Researcher: The binder covers a patch of strands and loops on bacterial dihydroneopterin triphosphate 2'-epimerase.

The target sequence is MNPATAVIRISNLRLRTFIGFNPDERTKQQDVVINVEIHHELRPAALHDDVSGALDYKAISKAIIRHVEQGRFLLLEKLTHDLIGICSRDPAVLQARVTVDKPHALRFADSVSITLEYQAQSARASHEVHHDNHPRPLSQAS

The starting minibinder is SEIREMLEELFGIIDEKRDKYREVVDAMWAKIKAMKDEEKAARQERKLRRYQRQHDRLMRKLKYRERQLARMLREEEAEEEEQ

Modelled complex:
Amino acid sequence: MNPATAVIRISNLRLRTFIGFNPDERTKQQDVVINVEIHHELRPAALHDDVSGALDYKAISKAIIRHVEQGRFLLLEKLTHDLIGICSRDPAVLQARVTVDKPHALRFADSVSITLEYQAQSARASHEVHHDNHPRPLSQAS
Amino acid sequence: SEIREMLEELFGIIDEKRDKYREVVDAMWAKIKAMKDEEKAARQERKLRRYQRQHDRLMRKLKYRERQLARMLREEEAEEEEQ
């Protein structure tokens, strides 16, 4: 019997950072609200209450907090892409979804946000194949 | 128009609340980071999170009103074009 998958959610992690390219945004910090969903293998050791089998969500959270609070970002896309990388480091991660919101940043809207998704090569190998599973340097950039 | 003036006033109110929020939150975080007692720091962090939730509720109400006024202004402009 194959082990089940588990989902860890980090909900509404609210941090402060420099985000945006407008002059005020470059000198004054803003809130970002981060939502993470990580689908991962439930290792046999974890089923026997062994910490060695657990996905270390505290380490993931600390890395996110450090990256966001110590960083400066022009684009939500860049910040969110960086967080996807942090969330997908552990080989046990099958899928990850990260949403970064700038609350109250736009006139007429409650927030603006970017969502990025990651899917591990092993999670997709029996179903389909995508060229973007292996990021490669472009021969020409524009 | 009267709707445009109301919307511009609301922009000012929203900007003021955002500026006050930033000032308060920055001060509260600085205080929390200076605390050595973990239990006191945790209690202050809970207060900060409550303040943030209150701010979000206020801002959602103001943003709802902002959208209402924007919709009314677009309707006013559309009626003027038909005349």

What is that surface like?

Modeller: The target's strands present Arg14, Arg16 and Asp31, and a loop presents His104, Arg107, Phe108 and Asp110. Two binder helices lie across them. All structures and binding effects here are computed, not measured.

Researcher: What does Lys63 to Gly do in the binder's second helix?

Modeller: Predicted binding is essentially unchanged, and the start remains the running best. The lysine rests against target His104 and Ala109 and hydrogen-bonds to the Leu106 backbone. Glycine makes no lasting contact, while binder Arg22 gains one with target Lys28. The lysine's contacts seem dispensable here.

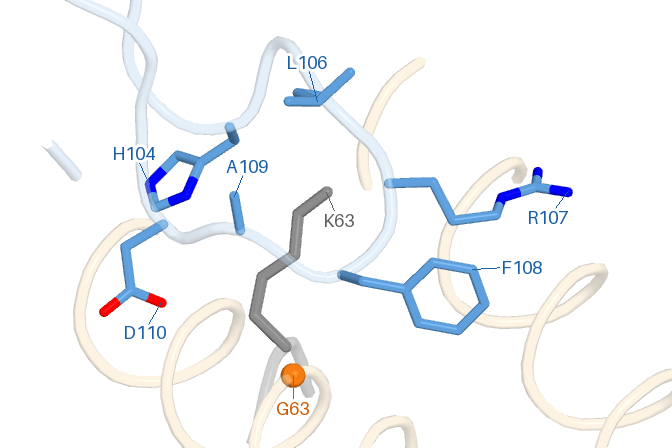
Lys63 to Gly, with the old side chain gray, the new residue orange, and target residues including His104, Leu106 and Ala109 blue. Only one of the repeated predictions is pictured each time, with dashes for its possible hydrogen bonds; a bond that most other predictions lack is treated as absent in the text.

Researcher: And Glu66 to Asp, a turn further along?

Modeller: Computed binding goes down sharply. Glutamate lies against target Phe108 and hydrogen-bonds to its backbone. The mutant cannot be placed reliably, but aspartate, with the same charge and one carbon fewer, may fall short of that backbone.

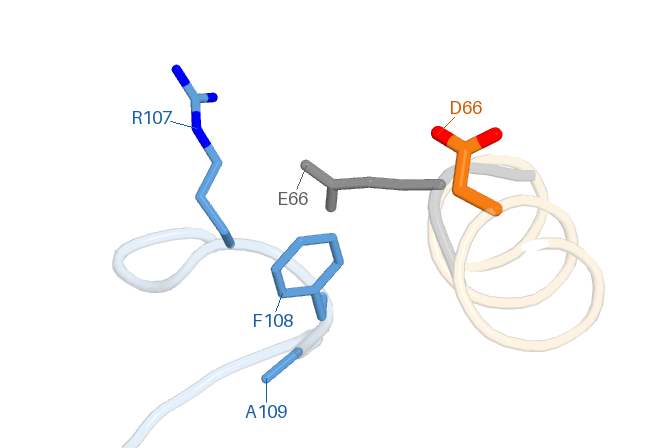
Glu66 to Asp, overlaid on the earlier pose beside target Arg107, Phe108 and Ala109.

Researcher: What about Asp15 to Val with Lys63 to Leu?

Modeller: That mutant ranks far lower. Valine cannot make the first helix's salt bridge to target Arg107, and leucine's side chain cannot hydrogen-bond to target Leu106. The pose is uncertain, and neither edit can be blamed alone.

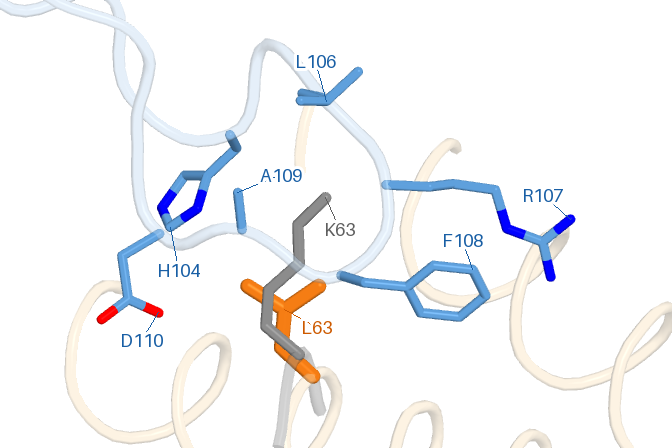
Lys63 to Leu near target His104, Leu106 and Ala109.

Researcher: Gln52 to Trp together with Glu66 to Lys?

Modeller: Predicted binding is greatly reduced. Gln52, in the second helix, originally touches target Arg14, and Glu66 holds target Phe108. No dependable pose emerges, so the added bulk, the reversed charge or both could be responsible.

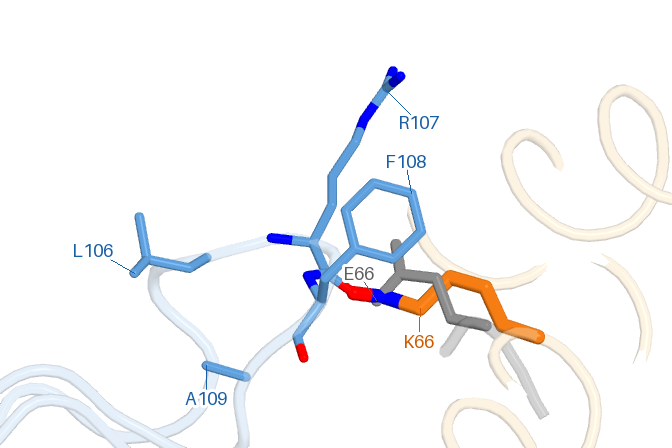
Glu66 to Lys beside target Arg107 and Phe108.

Researcher: How does Asp26 to Thr fare in the first helix?

Modeller: It is predicted to bind more weakly. Aspartate forms a salt bridge with target Arg16. Threonine's contacts are unresolved, but losing the negative charge is the likely cost.

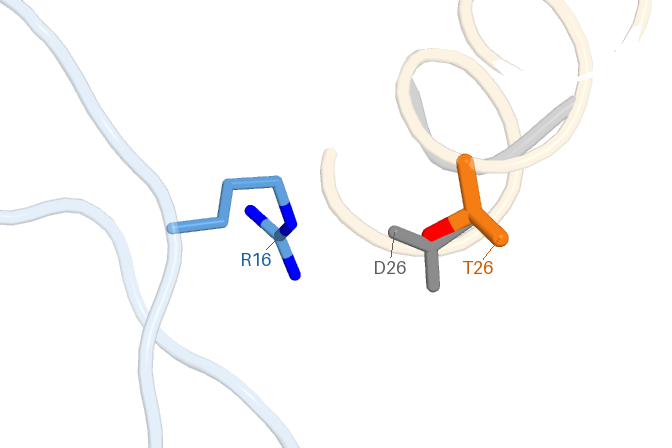
Asp26 to Thr, superimposed on the earlier pose beside target Arg16.

Researcher: And Lys63 to Gln?

Modeller: This one ranks lower. There is no trustworthy pose to compare with lysine's hold on the target loop. Since glycine gives up those contacts without penalty, their loss doesn't explain the result.

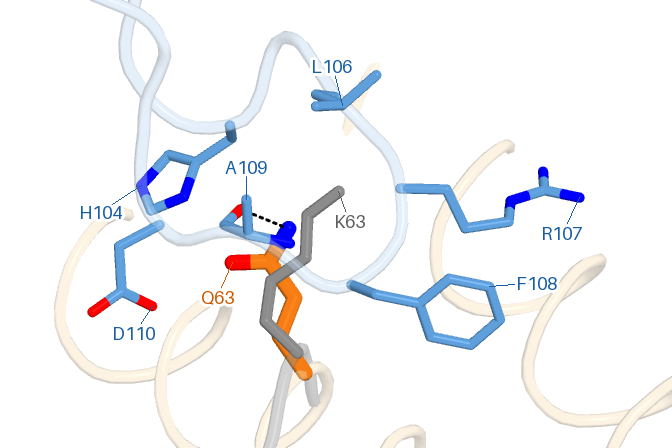
Lys63 to Gln near target His104, Leu106 and Ala109.

Researcher: What happens with His55 to Asn in the second helix?

Modeller: Computed binding goes down a long way. The histidine only grazes target His104, and the mutant's placement is unclear, so the contacts leave this drop unexplained.

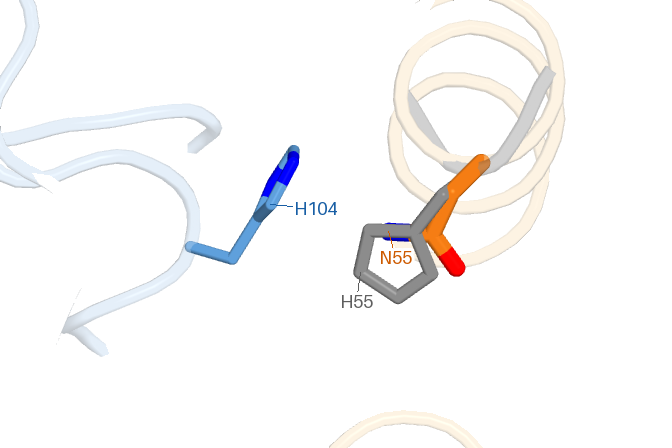
His55 to Asn, overlaid on the earlier pose beside target His104.

Researcher: What about Glu66 to Lys alone?

Modeller: It ranks far lower, so this edit is damaging even without Trp52. Its pose is uncertain, but lysine cannot accept a hydrogen bond from the target's Phe108 backbone, and nearby Arg107 may repel it. The start is still the running best.

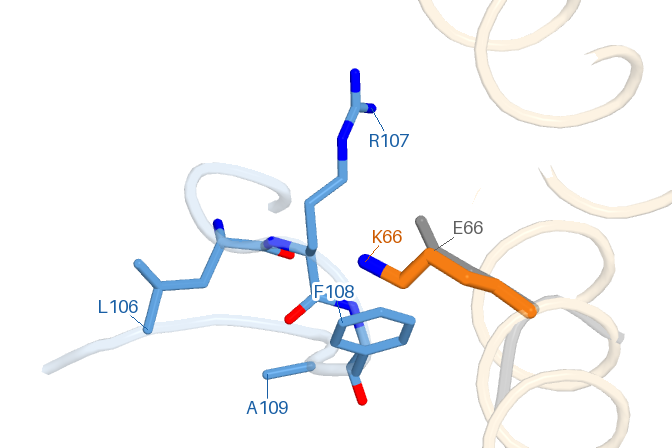
Glu66 to Lys, placed on the earlier pose beside target Arg107 and Phe108.

Researcher: Arg18 to Gln with Trp29 to Tyr, both in the first helix?

Modeller: Predicted binding is greatly improved, and this becomes the running best. Arg18 holds a positive charge close to target Arg107, whereas neutral glutamine hydrogen-bonds to the target's His104 backbone. Trp29 merely brushes target Arg16, whereas tyrosine settles against it and hydrogen-bonds to the target's Arg14 backbone. Binder Arg22 also comes against target Lys28. Less repulsion and new hydrogen bonds plausibly both help, but the edits' shares can't be separated.

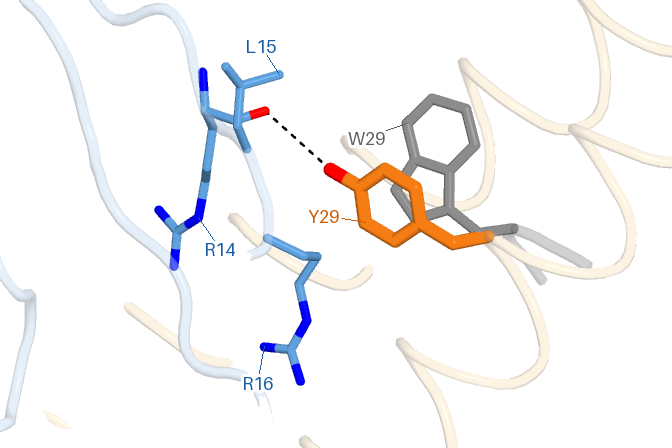
Trp29 to Tyr beside target Arg14, Leu15 and Arg16.

Researcher: With those carried forward, what does Asp26 to Leu do?

Modeller: The mutant is predicted to bind much more weakly. It has no reliable pose, but leucine, like threonine, cannot form the salt bridge to target Arg16. Both results suggest this position needs its acid.

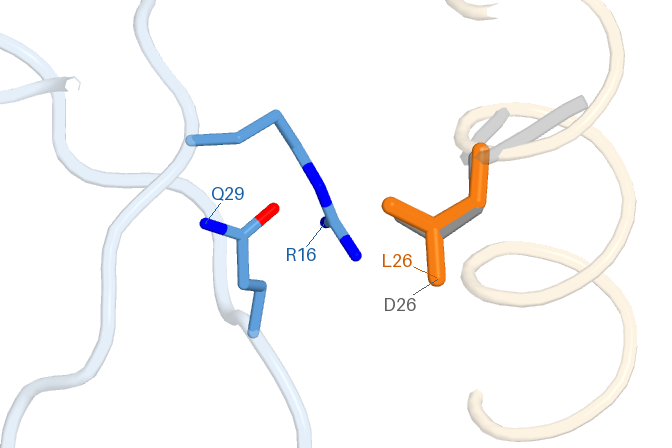
Asp26 to Leu, overlaid on the earlier pose beside target Arg16 and Gln29.

Researcher: And Arg22 to Asp, one turn away?

Modeller: Computed binding goes up, and the edit joins the running best. Arginine presses against target Lys28, positive against positive. Aspartate instead forms a salt bridge with target Arg16. Trading repulsion for attraction apparently outweighs the loss of binder Gln18's hydrogen bond to target His104.

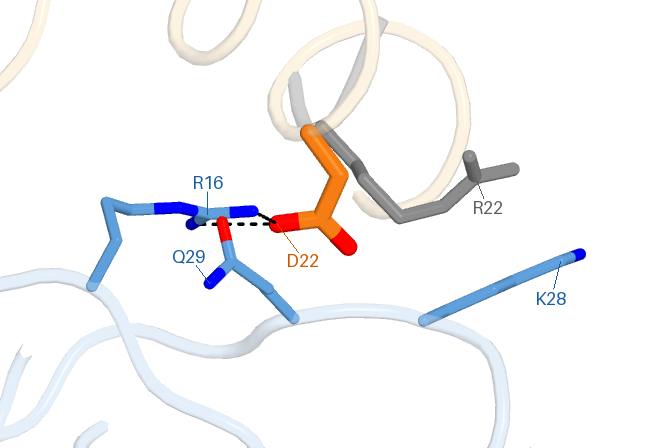
Arg22 to Asp among target Arg16, Lys28 and Gln29.

Researcher: How about Glu66 to Trp?

Modeller: The modelled interface deteriorates. Tryptophan still meets target Phe108 but lacks glutamate's backbone hydrogen bond and its contact with target Arg107. Binder Lys63 also stops leaning on target His104, and binder Arg67 loses its packing against target Phe108 and its salt bridge to Asp110. Bulk seems a poor substitute for a well-placed acceptor.

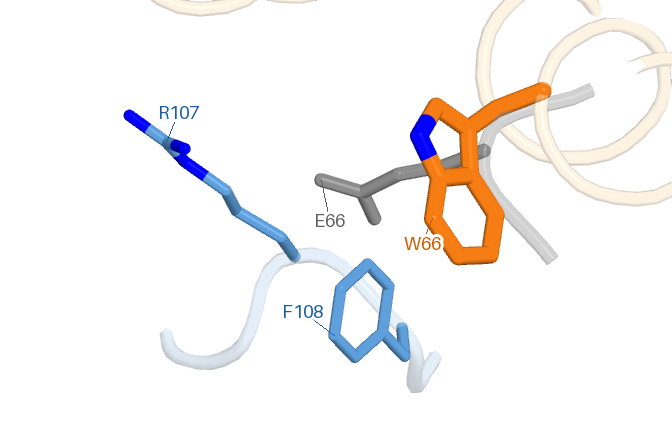
Glu66 to Trp beside target Arg107 and Phe108.

Researcher: Met59 to Tyr with Arg67 to Trp, in the second helix?

Modeller: Predicted binding is heavily reduced. Tyrosine touches target His104, as methionine does. Tryptophan, though, keeps no stable contact, giving up arginine's packing and backbone hydrogen bond at target Phe108 and its salt bridge to Asp110. Target His104 gains contacts with binder Gln18 but loses some with Asp56 and Lys63, and binder Glu66 leaves target Arg107. Losing the arginine is a plausible cause, though neither edit is isolated.

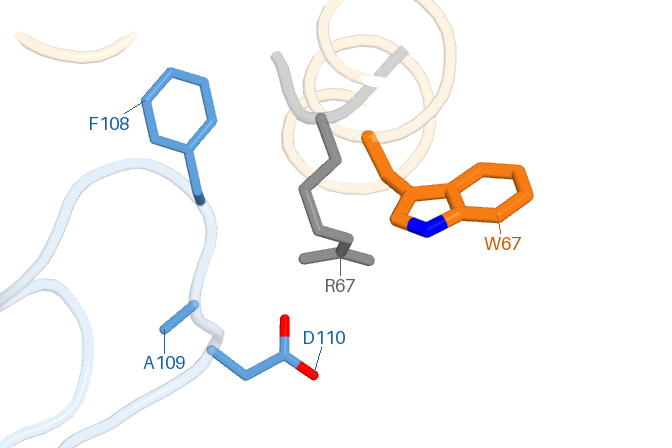
Arg67 to Trp near target Phe108, Ala109 and Asp110.

Researcher: What does Asp56 to Thr do on that helix?

Modeller: Computed binding goes down. Aspartate makes a salt bridge with target Arg14 and a hydrogen bond to His104. Threonine manages only a hydrogen bond to Arg14, probably a poorer match for that charged group. Binder Arg67 also loses its bond to the target's Phe108 backbone.

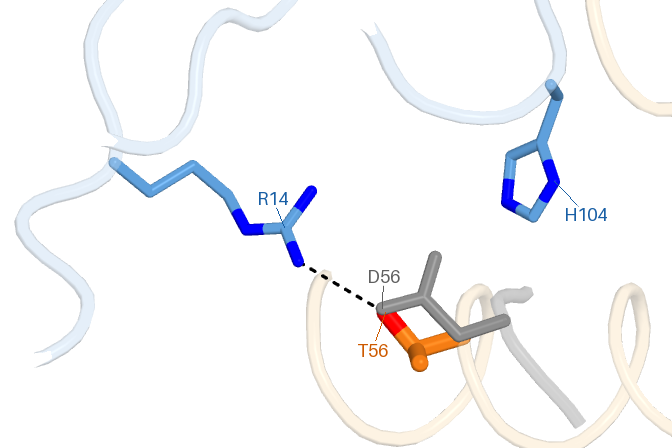
Asp56 to Thr with target Arg14 and His104.

Researcher: And Met59 to Asn?

Modeller: The mutant ranks lower. Both side chains touch target His104, though binder Glu66 loses contact with target Arg107. The contacts say little more; methionine's longer, nonpolar chain may cover the histidine ring better.

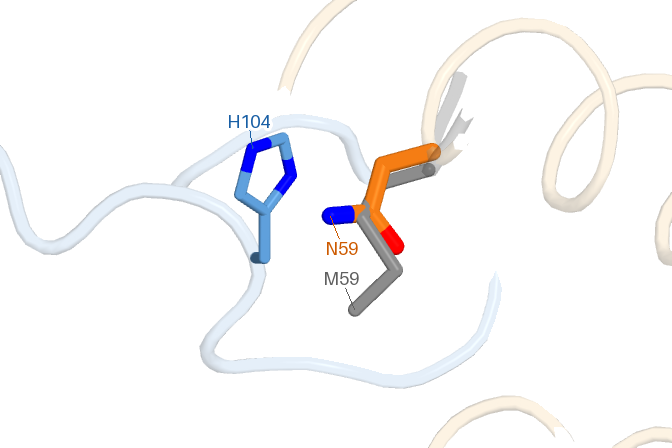
Met59 to Asn beside target His104.

Researcher: Gln52 to Arg with Ala70 to Ile, both in the second helix?

Modeller: The modelled interface deteriorates badly. Arginine keeps the contact with target Arg14 but brings like charges together. Isoleucine, like alanine, touches target Phe108, yet binder Glu66 and Arg67 both lose their hydrogen bonds to its backbone, and Glu66 parts from target Arg107. Repulsion, crowding or both may be at work.

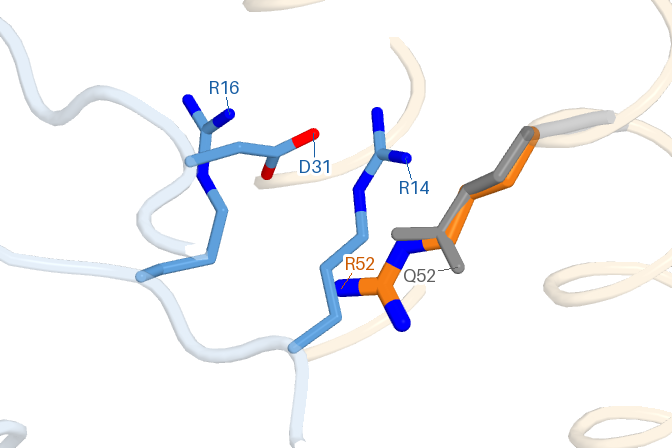
Gln52 to Arg near target Arg14, Arg16 and Asp31.

Researcher: What about Leu7 to Met in the first helix?

Modeller: Predicted binding is about the same, so the running best keeps leucine. Either side chain rests against target Phe108, suggesting that both supply adequate nonpolar surface.

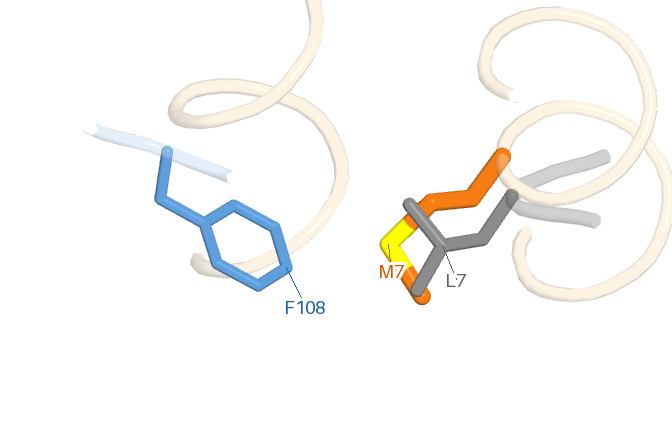
Leu7 to Met beside target Phe108.

Researcher: Which design ranks highest overall?

Modeller: The one carrying Arg18 to Gln, Arg22 to Asp and Trp29 to Tyr. It is predicted to bind far more tightly than the start, with a confidently modelled interface.

Its sequence is SEIREMLEELFGIIDEKQDKYDEVVDAMYAKIKAMKDEEKAARQERKLRRYQRQHDRLMRKLKYRERQLARMLREEEAEEEEQ

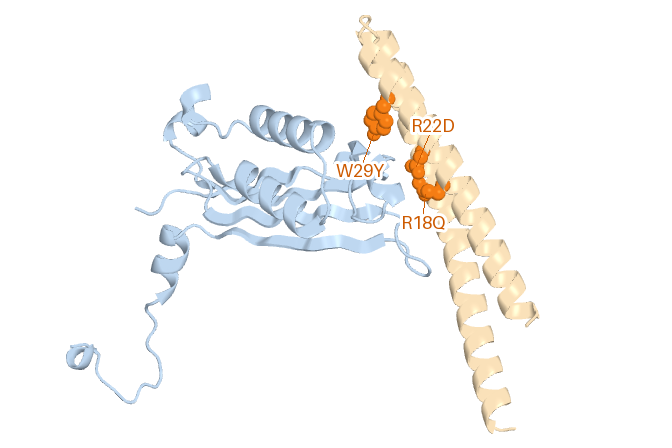
The whole final complex, with the target pale blue, the binder pale orange and side chains that differ from the start as orange spheres.

Researcher: So what does this target want from a binder?

Modeller: The predictions favor acids facing its arginines: binder Asp22 and Asp26 at target Arg16, Asp56 at target Arg14 and, less certainly, Asp15 at target Arg107. They also favor neutral Gln18 and hydrogen-bonding Tyr29 in the binder, judged only as a pair.

At target Phe108, they favor binder Glu66, and probably Arg67, bonding to the backbone, with nonpolar Leu7, Phe11 and Ala70 packed nearby. Beside target His104, binder Met59 and His55 each rank above asparagine, while position 63 tolerates glycine but not glutamine.

They argue against placing positive charges beside the target's own, removing salt-bridging acids, and shortening, enlarging or reversing the charge of binder Glu66.